Client: My starting design is a 92-residue minibinder: DSLEKVIQILKENIEIAKKSGKVTEDNIIMLEVMLEDIEKGEDLAENLNGLIQHFNMIPKLSGPKIAEEKPVTLEIDGKTISFILAVLEKNQ
Its target is the tRNA-binding domain of Thermus thermophilus methionine--tRNA ligase: DFAKVELRVAEVLAAEKHPNADRLLVLRLSLGNEERTVVSGIAKWYRPEELVGKKVVLVANLKPAKLRGIESQGMILAAQEGEALALVTVEGEVPPGAVVK

Folding the sequences together gives this model.
């Protein structure tokens, strides 16, 4: 019943606050040959405008799920220490959709 | 097994995950919102499946340890849904 974890690099094309949940952002992510909407609980640490163009690491093999009426197709990875939360990214240049192992 | 018992286990799991320090707060927030949607009774089968698959992914990402996995079958709105419900160890 548990699937293998598939991780991919994704690029944030757009971000906005979730209209029905103050703690959530709605992200439009590129995987290169497809785009996805992902809902993420990062609103406390990130403003939407600072996310556009960033690369993130996406758990890509989740089925769609709704969060307050908006469909989400994945989870993005973060690191946290105390009050500091930061999204995981790639150091060098790889295209959206690149495999992460 | 009943929906009420499943929800109670999920509530306990979320609290264990929060106390463990092994789940980042952004994921705790997502789980809490998904549970709130379930408690409102909206699209129960779909939302329950969504929460279960998200929660079950967390141990695979170096999250809290699992004490046991329980196969669960529920009848919701005339549909049968089946999943594996992870029960987290209380002490991490």
């Amino acid at each position: 019943d548990f699937a293998k974890v598939e991780l991919r690099v994704a690029e944030v094309l757009a971000a906005e606050k979730h209209p029905n949940a103050d703690r959530l952002l709605v992200l439009r992510l590129s995987l290169g040959n497809e785009e996805r909407t992902v809902v993420s609980g990062i609103a406390k640490w990130y403003r939407p405008e600072e996310l556009v163009g960033k690369k993130v690491v996406l758990v890509a093999n989740l089925k769609p799920a709704k969060l307050r009426g908006i469909e989400s197709q994945g989870m993005i990875l973060a690191a946290q220490e105390g009050e500091a939360l930061a999204l995981v990214t790639v150091e060098g240049e790889v295209p959206p959709g690149a495999v992460v192992k | 097994d009943s929906l009420e018992k499943v929800i109670q286990i999920l509530k306990e799991n979320i609290e264990i995950a929060k106390k463990s320090g092994k789940v980042t707060e952004d994921n705790i927030i997502m789980l809490e919102v998904m549970l709130e949607d379930i408690e409102k009774g909206e699209d129960l089968a779909e939302n329950l499946n969504g929460l279960i698959q998200h929660f079950n992914m967390i141990p695979k990402l170096s999250g809290p340890k699992i004490a046991e996995e329980k196969p669960v079958t529920l009848e919701i709105d005339g549909k049968t849904i089946s999943f594996i419900l992870a029960v987290l160890e209380k002490n991490q």
How does it sit?

Consultant: All structures and outcomes here are computed predictions, not measurements. The binder docks through helices 2 and 3. On helix 2, E25 forms a salt bridge with target K44, while E32, E36 and D37 pair with the target's R23 or R68. On helix 3, M57 rests against target V5, V59 and L62. This is our first template, the best design so far, against which mutations are judged.

Client: What do I38V, E69L and K70I do?

Consultant: Predicted affinity rises slightly, and this becomes the template. Binder L69 reaches target F2, whereas E69 has no lasting contact; positions 38 and 70 stay off the interface. Leucine against an aromatic ring plausibly helps, but no mutation is isolated.

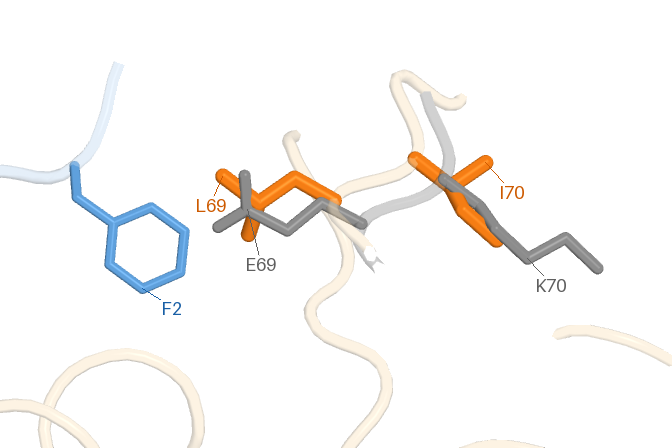
E69L and K70I with target F2; old side chains are gray, new ones orange and target residues blue. Dashes in these pictures mark polar contacts in a single prediction; the text counts only contacts that most of the models share.

Client: And N47Q?

Consultant: The score is essentially unchanged, so the template stays. Either amide only grazes target K66, and the extra length finds no new partner.

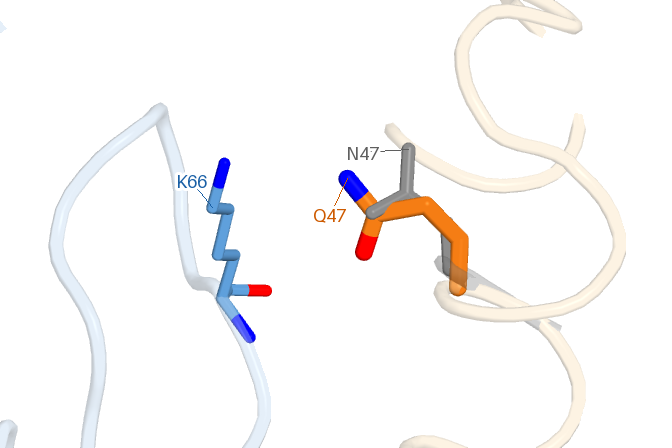
N47Q with target K66.

Client: What about M57Q with I84P?

Consultant: That design is inferior by the score and is dropped. Binder M57 lies against target V5, V59, L62 and M75, but glutamine keeps only L62. Proline in strand 2 loses I84's contact with target D1. A polar amide probably suits the hydrophobic patch poorly, and proline can disrupt a strand, so either could be responsible.

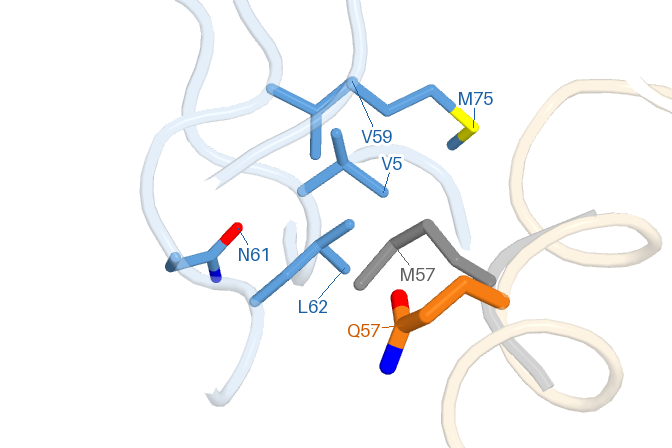
M57Q with target V5, V59, L62 and M75.

Client: How do D37E, Q53F and H54D fare?

Consultant: Predicted affinity falls sharply, and the template stands. In the template, D37 forms a salt bridge with target R68 and hydrogen-bonds to its backbone, Q53 bonds to the backbone of target K63, and H54 touches target L62 and M75. The mutant cannot be placed reliably, so its contacts are unknown. Disturbed hydrogen bonds or a charge beside hydrophobic residues are possible causes.

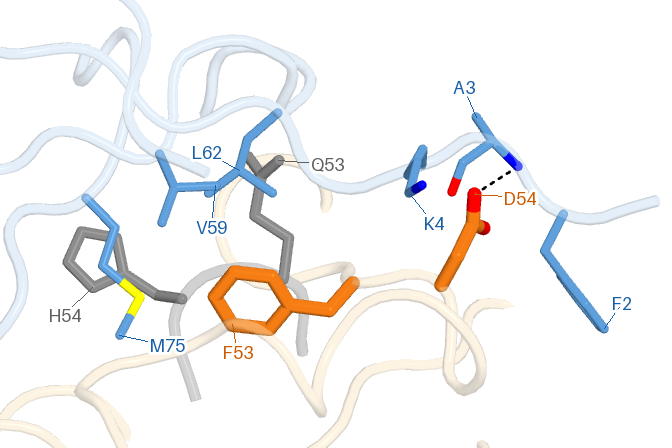
Q53F and H54D, with the old binder overlaid on the new pose, and target F2, V59, L62 and M75.

Client: What happens with D26V?

Consultant: Predicted affinity holds about level, and the template is kept. Binder D26 sits against target G41, I42 and L85. Valine adds target W45, but contacts elsewhere lapse, including binder T24 with target Q80, perhaps cancelling the gain.

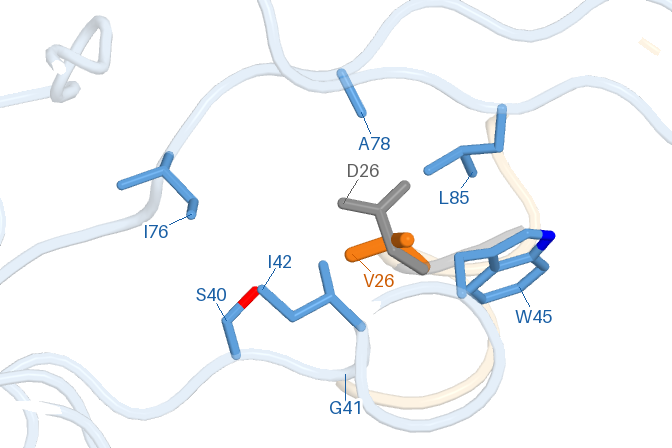
D26V with target G41, I42, W45 and L85.

Client: And D26I?

Consultant: It ties with the template and is not adopted. Isoleucine keeps aspartate's partners and adds target W45 and A78, while binder N56 and K60 lose target F2. More hydrophobic contact here seems to bring no net benefit.

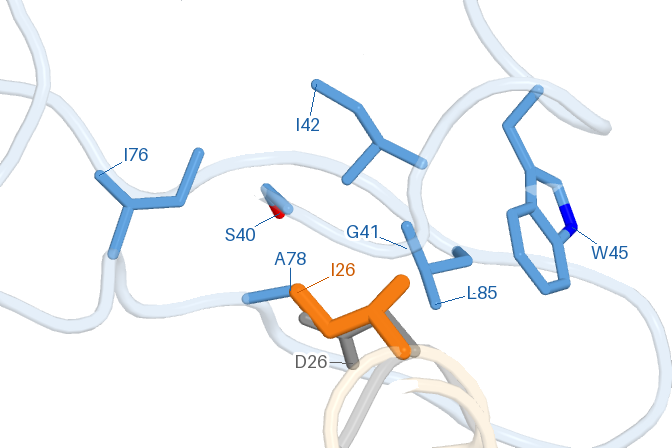
D26I with target G41, I42, W45, A78 and L85.

Client: What of E46N with Q53N?

Consultant: This design is slightly superior by the score and becomes the template. Where binder E46 simply leans on target K66, asparagine hydrogen-bonds to its backbone. The shorter N53 still touches target K63 but gives up that backbone bond and target L62. The new bond may outweigh the losses, though the two mutations are not separated.

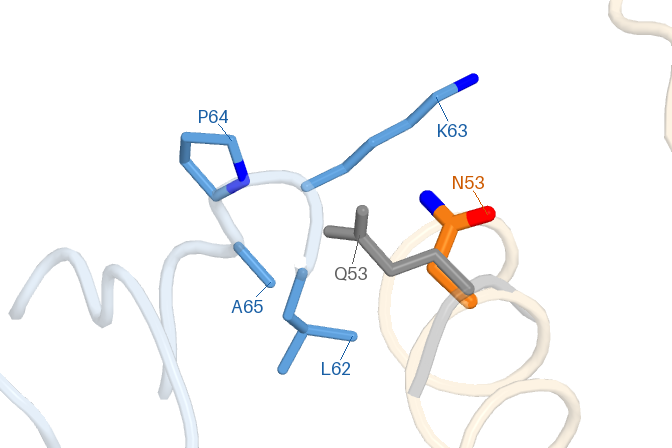
Q53N with target L62 and K63.

Client: How about D26L and H54Y?

Consultant: There is no real change by the score, so neither is kept. Leucine meets the same target residues as aspartate, and tyrosine adds target L62 to histidine's contact with M75. Binder T24 and E25 lose contacts with target Q80, which may offset that.

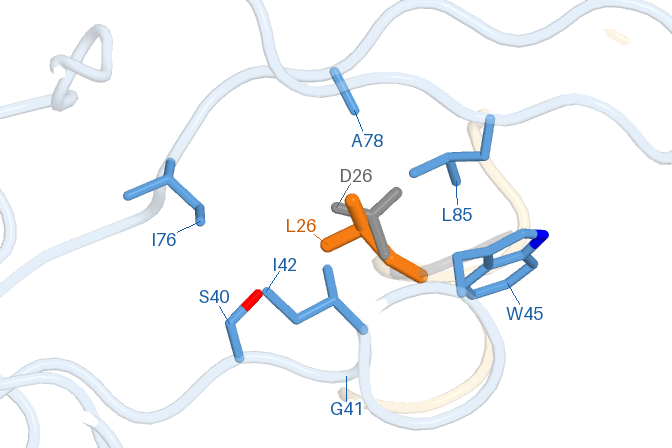
D26L with target G41, I42 and L85.

Client: And E25F, I29N and H54L?

Consultant: Predicted affinity falls, and the template remains. Binder F25 keeps target W45 but loses the salt bridge to K44 and a hydrogen bond to Q80. Binder N29 gains hydrogen bonds to target R23 and the G41 backbone but leaves W45, while binder L54 trades target M75 for L62. Losing the charge pair and some cover on the tryptophan may explain the fall.

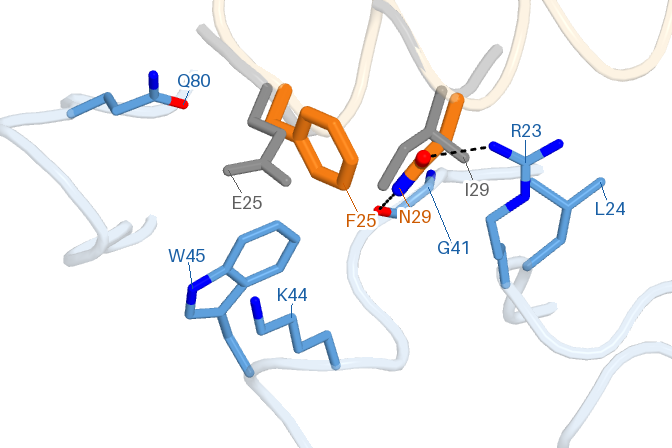
I29N and E25F with target R23, G41, K44, W45 and Q80.

Client: What do H54M, P64V and S82D give?

Consultant: A slight rise in predicted affinity, and all three carry forward. Methionine touches target M75 as histidine does, and binder positions 64 and 82 have no stable partner before or after. Elsewhere, binder D37 regains its bond to the backbone of target R68 while other contacts fade. The contacts offer no clear explanation.

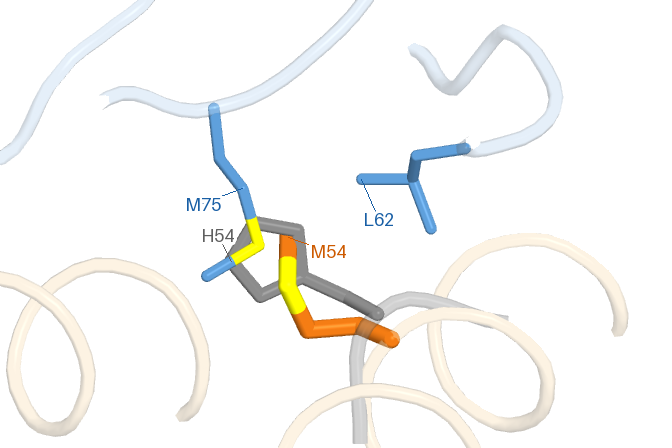
H54M with target L62 and M75.

Client: What about M30L, M34F and N53D?

Consultant: The design scores about the same, leaving the template in place. Binder L30 keeps target S40 and swaps L67 for M75, while binder F34 stays on target L67. Binder D53 adds target L62 and a bond to the K63 backbone. With gains and losses elsewhere too, it looks like an even exchange.

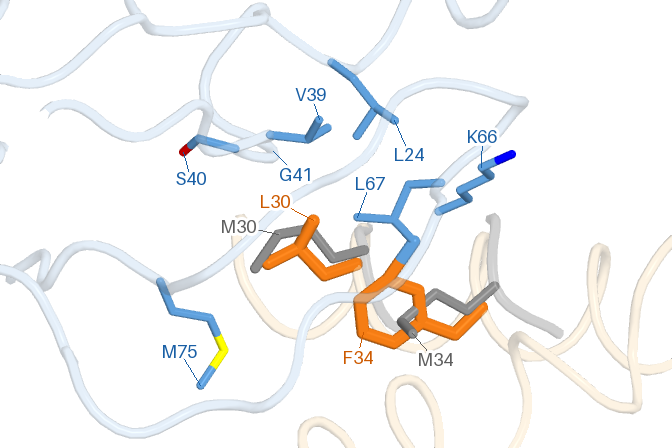
M30L and M34F with target S40, L67 and M75.

Client: And D26S, N53D and F55L?

Consultant: That design is slightly inferior by the score and is set aside. The small serine keeps target G41 but loses I42 and L85, and binder D53 adds a bond to the backbone of target K63. Binder position 55 has no persistent target contact either way, so any effect there may come through the fold.

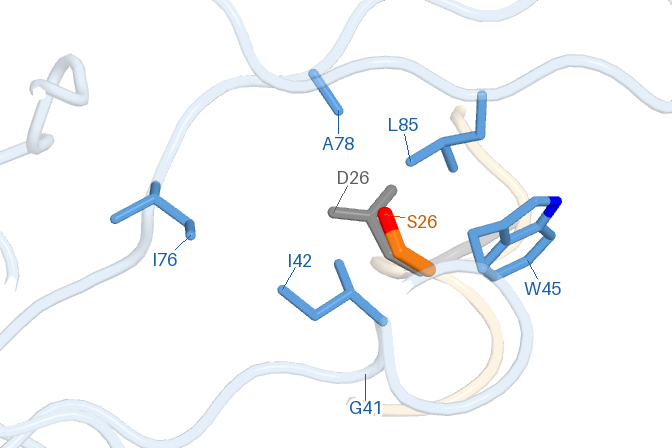
D26S with target G41, I42 and L85.

Client: What does P59V do?

Consultant: Predicted affinity rises a little, making this the template. Neither residue holds a contact with the target, although target M75 passes from binder M54 to M57. Proline lacks the backbone NH that helices use for hydrogen bonding, so valine may let helix 3 settle better.

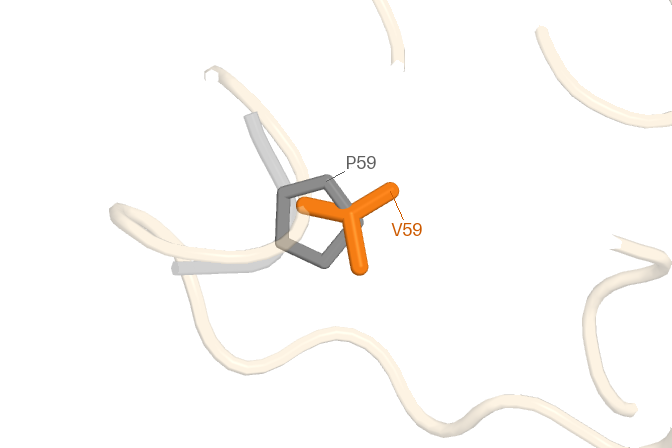
P59V, with no target residue near enough to draw.

Client: And D26S with N53D on this template?

Consultant: Predicted affinity barely moves, so the template is retained. Serine again loses target I42 and L85, while aspartate turns a glancing contact with target K63 into a salt bridge, possibly compensating. This hints that F55L contributes to the earlier dip, but the templates differ.

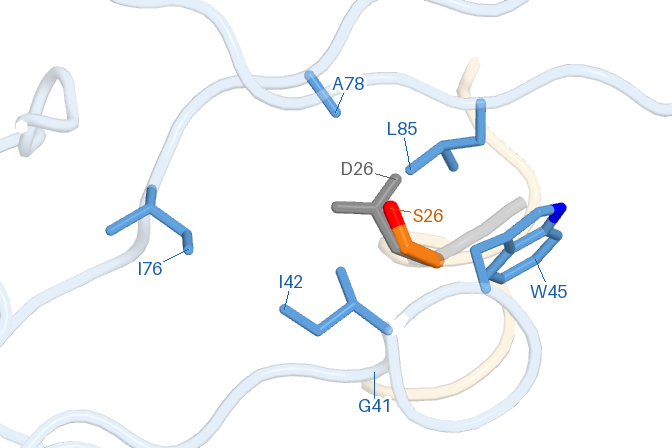
D26S with target G41, I42 and L85.

Client: Which design is best overall?

Consultant: The one carrying I38V, E46N, Q53N, H54M, P59V, P64V, E69L, K70I and S82D: DSLEKVIQILKENIEIAKKSGKVTEDNIIMLEVMLEDVEKGEDLANNLNGLINMFNMIVKLSGVKIAELIPVTLEIDGKTIDFILAVLEKNQ
Its small gains add up to a design far superior to the start by the score, with a confidently predicted interface.

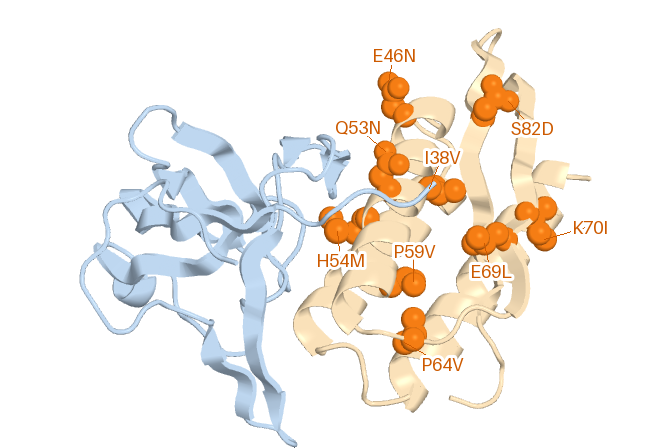
The final complex, with the target pale blue, the binder pale orange and side chains that differ from the start as orange spheres.

Client: So what does this target want from a binder?

Consultant: The predictions favor acidic side chains facing its basic ones: binder E25 with target K44, E32 with target R23, E36 and D37 with target R68, and D43 with target K66. They also favor hydrophobic packing: binder I29 on target W45, nonpolar residues at 30 and 34 near target L67, and binder M54, M57, I58 and L61 over the target patch around V5, L62 and M75.

Binder position 26 accepts aspartate or branched hydrophobic residues about equally, and valine is slightly preferred to proline at 59. The predictions suggest avoiding polar residues at 29 and 57, loss of the acid at 25, proline in strand 2, and the combination of D37E, Q53F and H54D, although each of these warnings rests on mutations made together.